# An antibody Fv against an HNH endonuclease

This site on an HNH endonuclease poses a problem of mixed chemistry. Its loops and helices place hydrophobic side chains beside polar and charged ones, so a binder must cover the oily surface while compensating any polar group that it takes out of water.

Target sequence: MRTKNAKAITKAESAYLGWVKSQPCGVCGQAGPSDAHHIEQGKHFLCIPLCKDCHQGSFNGLHGQARIWSVLKKTELSVLNDTIGAYSR

Starting Fv: VH: QITLKESGPTLVKPTQTLTLTCTVSGFSHPFYGDNWIRQPPGKALEWLGVIDSSGNTKYNAAFMSRLTITKDNSKNQVVLTMNNMDPVDTATYYCARGEMESPLTSKMYWGQGTLVTVSS VL: DIQMTQSPSSLSASVGDRVTITCKASQDVYPFLAWYQQKPGKAPKLLIYDATSRETGVPDRFSGSGYGTDFTFTISSLQPEDIATYFCQQNVKTPLTFGQGTKLEIK

Structure prediction before any mutation:
Amino acid sequence: MRTKNAKAITKAESAYLGWVKSQPCGVCGQAGPSDAHHIEQGKHFLCIPLCKDCHQGSFNGLHGQARIWSVLKKTELSVLNDTIGAYSR
Amino acid sequence: QITLKESGPTLVKPTQTLTLTCTVSGFSHPFYGDNWIRQPPGKALEWLGVIDSSGNTKYNAAFMSRLTITKDNSKNQVVLTMNNMDPVDTATYYCARGEMESPLTSKMYWGQGTLVTVSS
Amino acid sequence: DIQMTQSPSSLSASVGDRVTITCKASQDVYPFLAWYQQKPGKAPKLLIYDATSRETGVPDRFSGSGYGTDFTFTISSLQPEDIATYFCQQNVKTPLTFGQGTKLEIK
């Protein structure tokens, strides 16, 4: 059974998550809305925008074979870096 | 290499349900998607749907209300069920397995196809 | 959905000619594009996968090029047995989609 995070989401974290969901996919560039994928559960700034296919697709998805991630030479951390860069502009 | 073979009825009456079975044999990578694709006479190929190695399905929106793809891993079989057949559904039906041999190599292996005629 | 637009829709050429067929995708398909040959009453036969890779047993006269949205299939010297319909297919996203085909005939 998964327990709830003991720390409530801050206003800054909530704003970031909302913005992430409005962004194009960080891997393939597909127009939003995107899934807000947490690289680590409970760490709300460690969140990147992914379309359904790049997130969960059996061949392309991060949780599948990550084919498109490999082709584009992207990782969760490289996409996070790009996402933070876009947010800070 | 892998071999796919479609089997099932060649003639179906309007409103009946079509059931086709694809039997897969030979070496197979652990990550794959088994597709059903059809070709009406003289027309382009149409993708119907896929079931992946984990059992997740996706369907073409045009057919999804009457289409089901299931699999039986113990028999290496993938089953297409398509309800409420109509004469416009007359086509050659193919099964095809998409495999990822590496992150940069992906290709599909096709069965021989089976012609299904929908007619009174 | 990714639309595959193929041209020309039909083509007539002489034995020995260089034949070129193009395929344009409405979205980036990276290298995940295949070319097939299909003769009447037969299953599609894979010729080229991942845009440029020739399938085992396919003669050297068949080649493919392109990346992204614009792809070209070439027969360097047409042979009589090459009479068929040729089509492209993207293999990057569902629904998998196919070009409408190019019917190739010998003059």
């Amino acid at each position: 059974m998964r327990t709830k995070n003991a720390k409530a989401i801050t206003k800054a974290e909530s704003a970031y998550l909302g913005w992430v969901k409005s962004q194009p996919c960080g891997v393939c560039g597909q127009a939003g809305p995107s899934d807000a994928h947490h690289i680590e559960q409970g760490k709300h700034f460690l969140c990147i925008p992914l379309c359904k296919d790049c997130h969960q697709g059996s061949f392309n998805g991060l949780h599948g074979q990550a084919r498109i991630w490999s082709v584009l030479k992207k990782t969760e951390l490289s996409v996070l870096n790009d996402t933070i860069g876009a947010y800070s502009r | 290499q892998i071999t796919l073979k479609e089997s099932g009825p060649t003639l179906v009456k309007p409103t009946q349900t079509l059931t086709l079975t694809c039997t897969v044999s030979g070496f197979s990578h652990p990550f794959y998607g088994d597709n059903w694709i059809r070709q009406p006479p003289g027309k382009a190929l149409e993708w119907l749907g896929v079931i992946d190695s984990s059992g997740n399905t996706k369907y073409n929106a045009a057919f999804m209300s009457r289409l089901t793809i299931t699999k039986d891993n113990s028999k290496n079989q993938v089953v297409l069920t398509m309800n409420n057949m109509d004469p416009v559904d007359t086509a050659t039906y193919y099964c095809a397995r998409g495999e990822m041999e590496s992150p940069l190599t992906s290709k599909m292996y096709w069965g021989q196809g089976t012609l299904v005629t929908v007619s009174s | 959905d990714i639309q595959m637009t193929q041209s020309p829709s039909s083509l007539s050429a002489s034995v020995g000619d260089r034949v070129t067929i193009t395929c344009k995708a409405s979205q980036d398909v990276y290298p995940f594009l295949a070319w097939y040959q299909q003769k009447p009453g037969k299953a599609p036969k894979l010729l080229i996968y991942d845009a440029t890779s020739r399938e085992t047993g396919v003669p050297d006269r068949f080649s493919g090029s392109g990346y992204g949205t614009d792809f070209t299939f070439t027969i360097s010297s047409l042979q009589p047995e090459d009479i068929a319909t040729y089509f492209c297919q993207q293999n990057v996203k569902t629904p998998l989609t196919f070009g409408q085909g190019t019917k190739l005939e010998i003059k």

All structures and binding effects here are computed, not measured, and may be mistaken.

HC and LC mark the binder's heavy and light chains, and residues without a chain label belong to the target. Numbering is sequential along each chain. Each mutant is made from, and compared with, the best design so far, called the incumbent.

## CDR-H1 and CDR-L1

Is the HC F31->D mutant a weaker or stronger partner for the target?

Result: Much weaker, the prediction says. HC F31 rests against the target's loop residue Q65, whereas the mutant cannot be placed reliably. Aspartate probably offers too little surface there and is costly to strip of water. The starting design remains the incumbent.

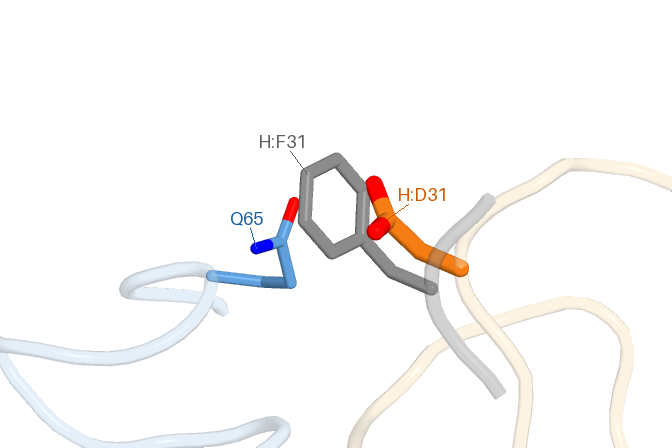
HC F31->D near target Q65, overlaid on the incumbent's pose, with the old side chain gray, the new one orange and target residues blue. Here and below, any dashes link polar atoms that lie close in one sampled model; the discussion ignores those that don't recur across predictions.

What does HC F31->R + HC Y32->R do to binding?

Result: It severely impairs predicted binding, and the pair is dropped. In the incumbent, HC F31 meets Q65 and HC Y32 grazes F59. The mutant has no dependable pose. Flexible cations may be poor substitutes for these rings, though the blame cannot be divided between them.

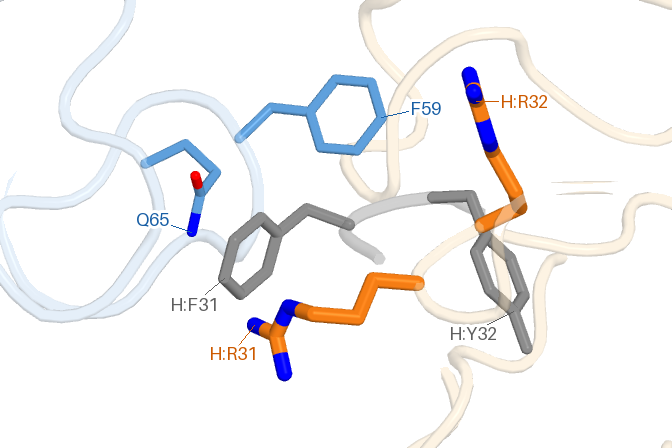
HC F31->R + HC Y32->R, overlaid on the incumbent's pose, with target F59 and Q65.

Statement: LC F32->Y would impair recognition of the target. True?

Result: True, predicted recognition falls sharply, so phenylalanine stays. Its ring lies against R67 and V71 on a target helix. Tyrosine adds only a hydroxyl, which suggests a snug site with no room or partner for that group, but the mutant's placement is too uncertain to confirm this.

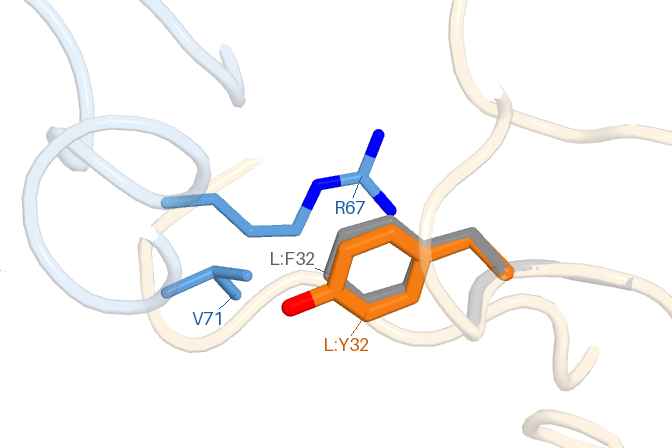
LC F32->Y, overlaid on the incumbent's pose, with target R67 and V71.

## CDR-H3 at F59 and R67

Is the HC S106->L mutant a weaker or stronger partner?

Result: Stronger, as modelled, and it becomes the incumbent. Serine hydrogen-bonds to R67, while leucine nestles against both R67 and F59. Covering the aromatic ring and arginine's hydrocarbon stem plausibly outweighs the lost bond. Elsewhere, LC Y30 gains a hydrogen bond to the C28 backbone, while those from HC D52 to S58 and from the LC V92 backbone to R67 disappear.

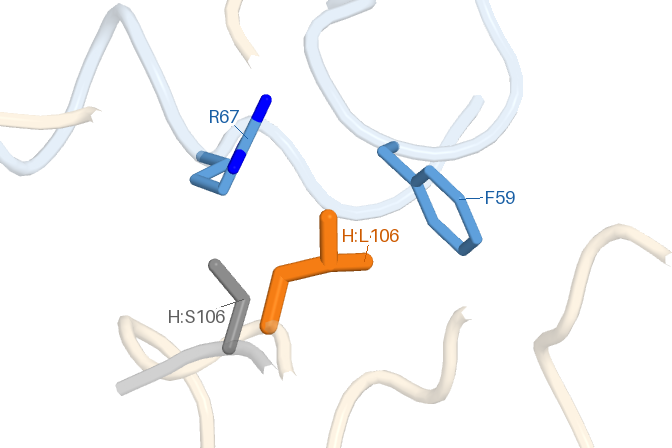
HC S106->L with target F59 and R67.

How does HC M100->L + HC L106->S affect binding?

Result: It greatly impairs computed binding, and the incumbent stands. HC M100 touches F59, Q65 and R67, sharing F59 and R67 with HC L106. No reliable pose emerges once both are shortened. Thinner coverage of that shared patch is a likely cause, but this mutant alone cannot say which mutation matters.

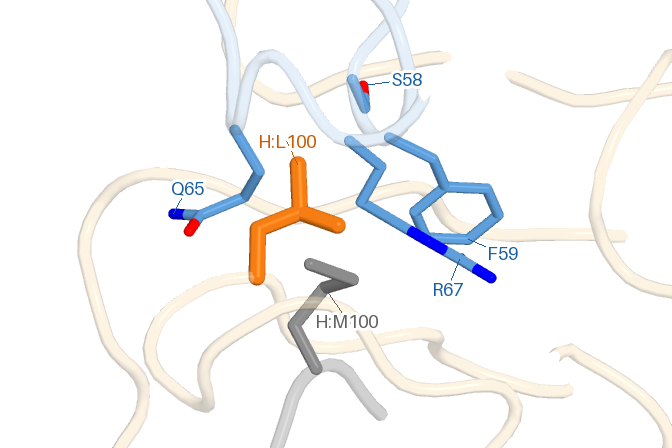
HC M100->L with target S58, F59, Q65 and R67.

Statement: HC M100->L alone would impair recognition. True?

Result: Not true; predicted recognition stays about level, and the incumbent keeps methionine. Leucine still meets F59 and Q65 but no longer reaches R67. HC D52 regains its bond to S58, and LC K93 touches C28 as LC Y30 loses its bond there. Since leucine is tolerated, the preceding loss points to the serine at HC 106.

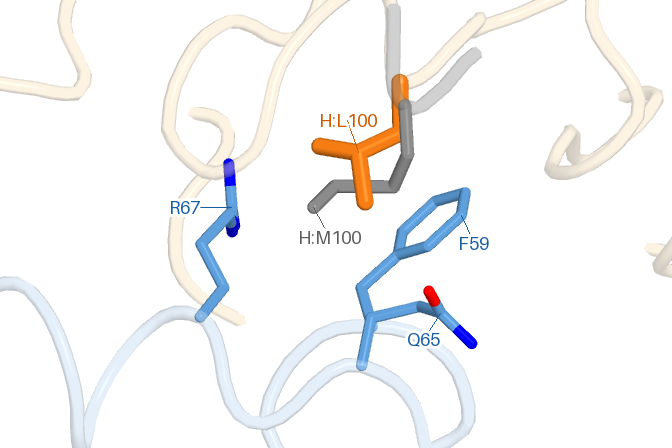
HC M100->L with target F59, Q65 and R67.

## CDR-L3 and CDR-H2 along the loop at S58 and N60

Does LC V92->Y make a weaker or stronger partner?

Result: Stronger, by prediction, and the mutation is carried forward. Valine hydrogen-bonds to N60 through its backbone. Tyrosine keeps that bond, restores the backbone bond to R67 and lays its side chain against N60 and I68. The ring probably fills space that valine leaves open. HC D52 also bonds to S58 again, and LC K93 comes against D53.

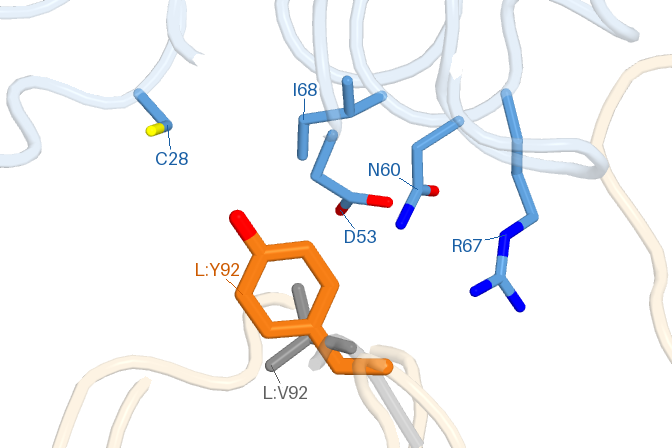
LC V92->Y with target C28, D53, N60, R67 and I68.

What does HC D52->E do to binding?

Result: It leaves modelled binding essentially unchanged and is not adopted. Both acids hydrogen-bond to S58, so the extra methylene seems to be accommodated without adding anything useful.

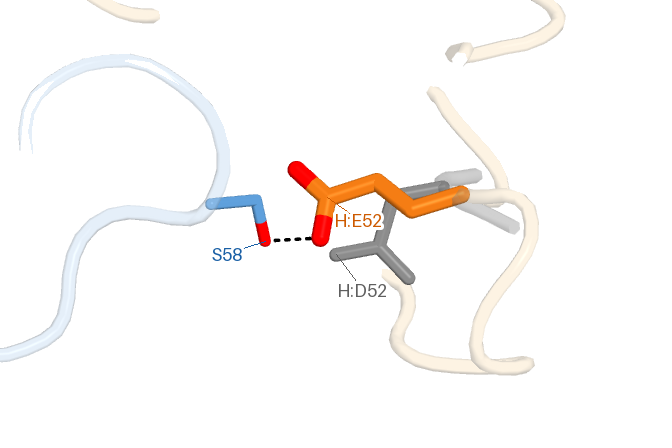
HC D52->E with target S58.

## Around Q65 and the neighboring helix

Statement: HC F31->I would impair recognition. True?

Result: True, recognition is expected to suffer, and phenylalanine stays. Isoleucine gives up Q65 and finds no lasting contact of its own. HC Y32 and LC L96 now meet F59, but HC M100 leaves it, and the hydrogen bonds from HC D52 to S58 and LC K93 to Q30 break. Hydrophobicity alone seems insufficient without the ring's reach and flat face.

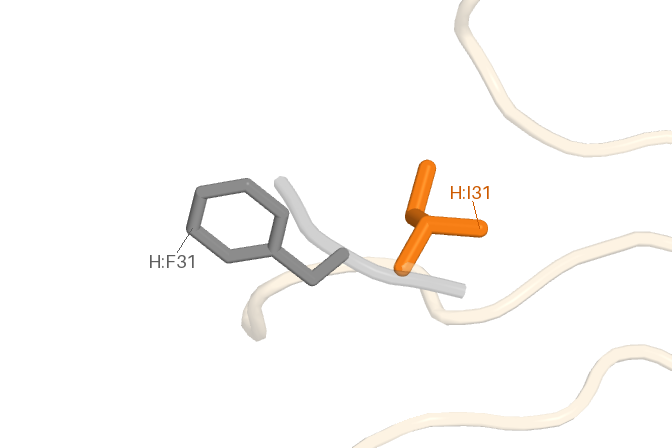
HC F31->I, with the incumbent overlaid on the mutant's pose and no target residue close enough to draw.

Is the HC M100->P mutant a weaker or stronger partner?

Result: Weaker, in the calculation, so it is set aside. Proline retains methionine's contacts with F59 and Q65 and loses R67. The tolerated leucine does the same, so these contacts do not explain the drop. Proline's restricted backbone may strain CDR-H3.

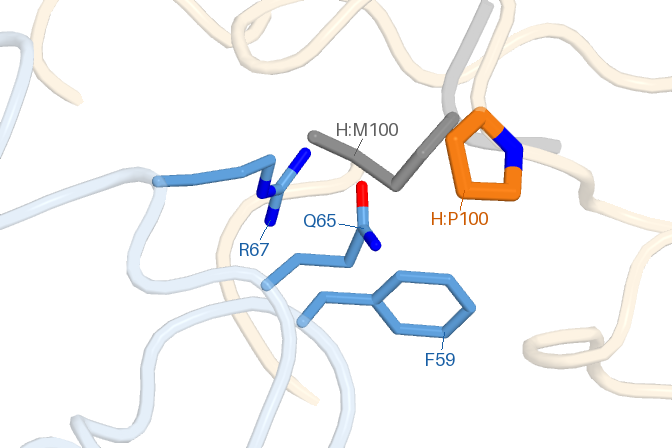
HC M100->P with target F59, Q65 and R67.

What happens to binding with HC F31->N + LC Y92->I?

Result: Predicted binding is badly impaired, and neither mutation is kept. Asparagine still touches Q65. Isoleucine keeps the backbone bond to N60 but loses the one to R67, along with tyrosine's packing against N60 and I68. The HC D52 bond to S58 and the LC K93 contact with D53 also go, while LC Y67 reaches V71. Removing either ring could account for the decline.

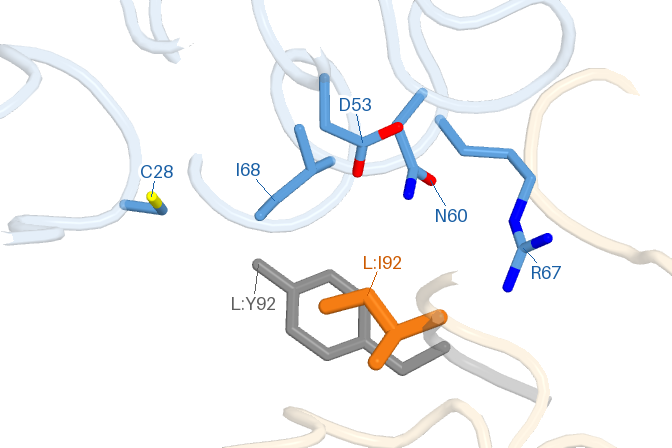
LC Y92->I with target C28, D53, N60, R67 and I68.

Statement: HC P103->L would impair recognition. True?

Result: True, computed recognition declines, and proline is retained. It only skims R67 and S70, and leucine likewise just brushes those residues and Q65. Such faint contacts explain little; proline may instead help hold CDR-H3 in shape at this position.

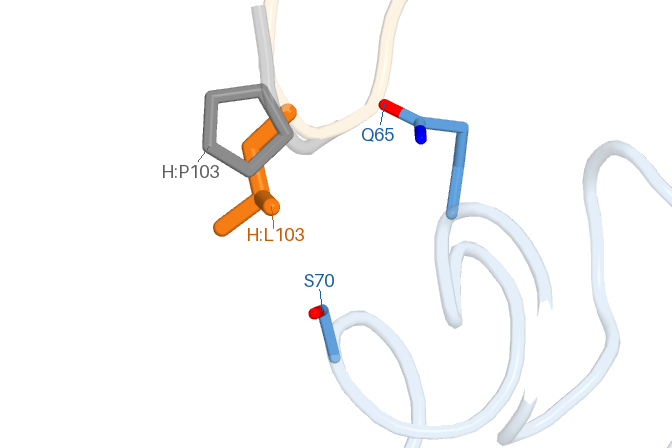
HC P103->L with target Q65 and S70.

Is the HC G33->E + HC L104->I mutant a weaker or stronger partner?

Result: Stronger, the prediction indicates, and it takes over as incumbent. Where glycine in CDR-H1 scarcely reaches F59, glutamate lies against that residue and hydrogen-bonds to S58, which HC D52 releases. In CDR-H3, isoleucine covers S70 and V71 as leucine does. The new contacts make glutamate a plausible contributor, but neither mutation is tested alone, so the gain belongs to the pair.

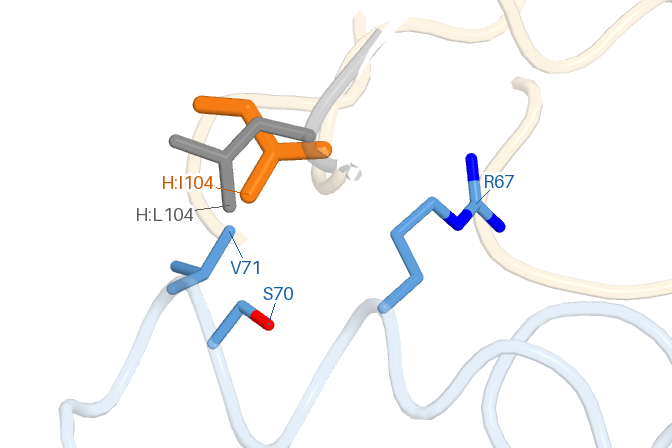
HC L104->I with target R67, S70 and V71.

## The helix from R67 to L72

How does LC F32->H + LC N91->H affect binding?

Result: It sharply impairs modelled binding, and the incumbent holds. LC F32 ordinarily covers R67 and V71, while the LC N91 backbone bonds to R67. The mutant yields no trustworthy pose. A smaller, more polar ring may suit LC 32 poorly, or added bulk at LC 91 may displace the backbone.

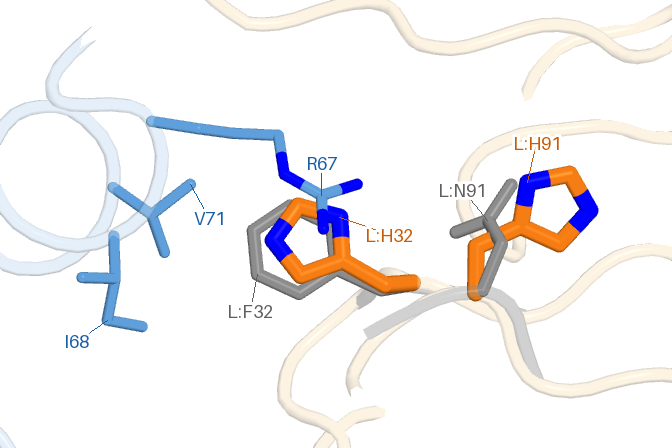
LC F32->H + LC N91->H, overlaid on the incumbent's pose, with target R67, I68 and V71.

Statement: LC Y30->M + LC Y92->T would impair recognition. True?

Result: True, predicted recognition weakens, and both tyrosines stay. Methionine keeps I68 and L72 and adds V71, but lacks the hydrogen bond to the C28 backbone. Threonine preserves the backbone bonds to N60 and R67 without tyrosine's packing on N60 and I68. LC K93 gains contact with C28 and a salt bridge to D53, apparently too little to compensate. Either mutation may contribute.

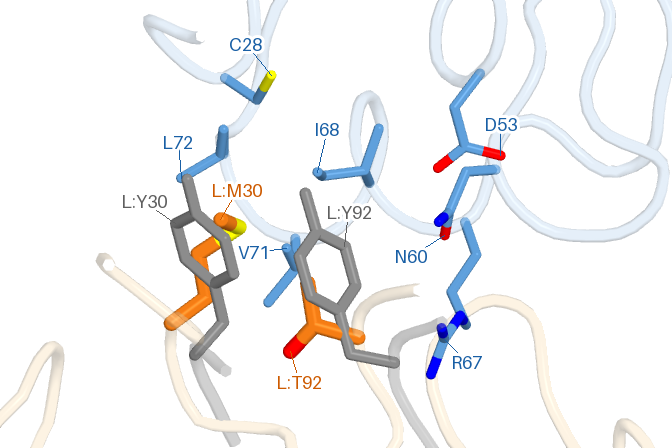
LC Y30->M + LC Y92->T with target C28, D53, N60, R67, I68, V71 and L72.

Does HC L106->I + LC F32->R make a weaker or stronger partner?

Result: Far weaker, as computed, and the pair is discarded. Both original side chains lean on R67, with HC L106 also meeting F59 and LC F32 meeting V71. The mutant cannot be positioned with confidence. A new arginine could repel R67, and isoleucine's branching could fit poorly, but their effects are not separated.

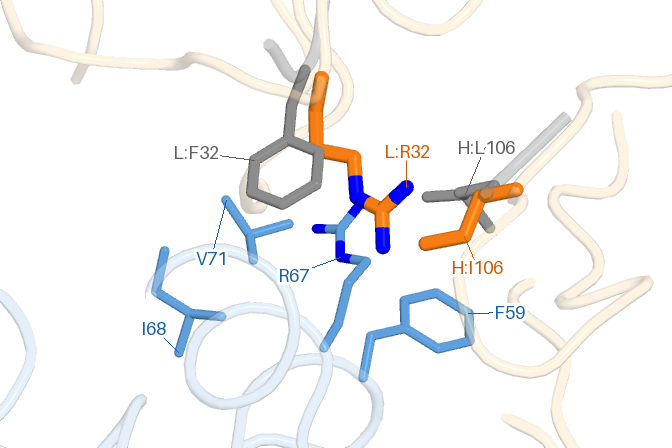
HC L106->I + LC F32->R, overlaid on the incumbent's pose, with target F59, R67, I68 and V71.

## The whole interface

The best design carries HC G33->E + HC L104->I + HC S106->L + LC V92->Y. It is predicted to bind far better than the start, and its interface is modelled with confidence.

Final Fv: VH: QITLKESGPTLVKPTQTLTLTCTVSGFSHPFYEDNWIRQPPGKALEWLGVIDSSGNTKYNAAFMSRLTITKDNSKNQVVLTMNNMDPVDTATYYCARGEMESPITLKMYWGQGTLVTVSS VL: DIQMTQSPSSLSASVGDRVTITCKASQDVYPFLAWYQQKPGKAPKLLIYDATSRETGVPDRFSGSGYGTDFTFTISSLQPEDIATYFCQQNYKTPLTFGQGTKLEIK

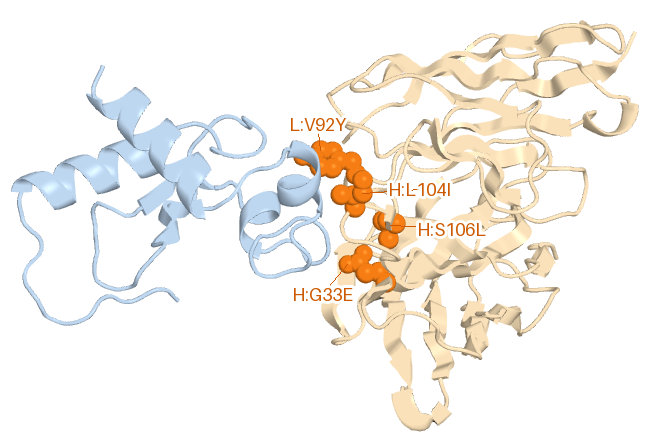
The final complex, with the target pale blue, the binder pale orange and side chains that differ from the start as orange spheres.

The predictions favor a binder that surrounds F59 and R67 with nonpolar side chains: leucine at HC 106, methionine or leucine at HC 100, and phenylalanine at LC 32. Along the helix, HC I104 covers S70 and V71, with LC P31 also against V71. Phenylalanine is preferred at HC 31, facing Q65, and tyrosine at LC 92, against N60 and I68. LC Y30 spans I68, L72 and the C28 backbone.

Hydrogen bonds complete the favored interface. The backbones of LC N91 and LC Y92 engage R67, the latter also engaging N60, while LC K93 reaches Q30 and the acidic HC E33 reaches S58.

The predictions argue against serine at HC 106, a charged or branched replacement at HC 31, added polarity at LC 32 and small branched side chains at LC 92. They also disfavor introducing proline at HC 100 or exchanging it for leucine at HC 103.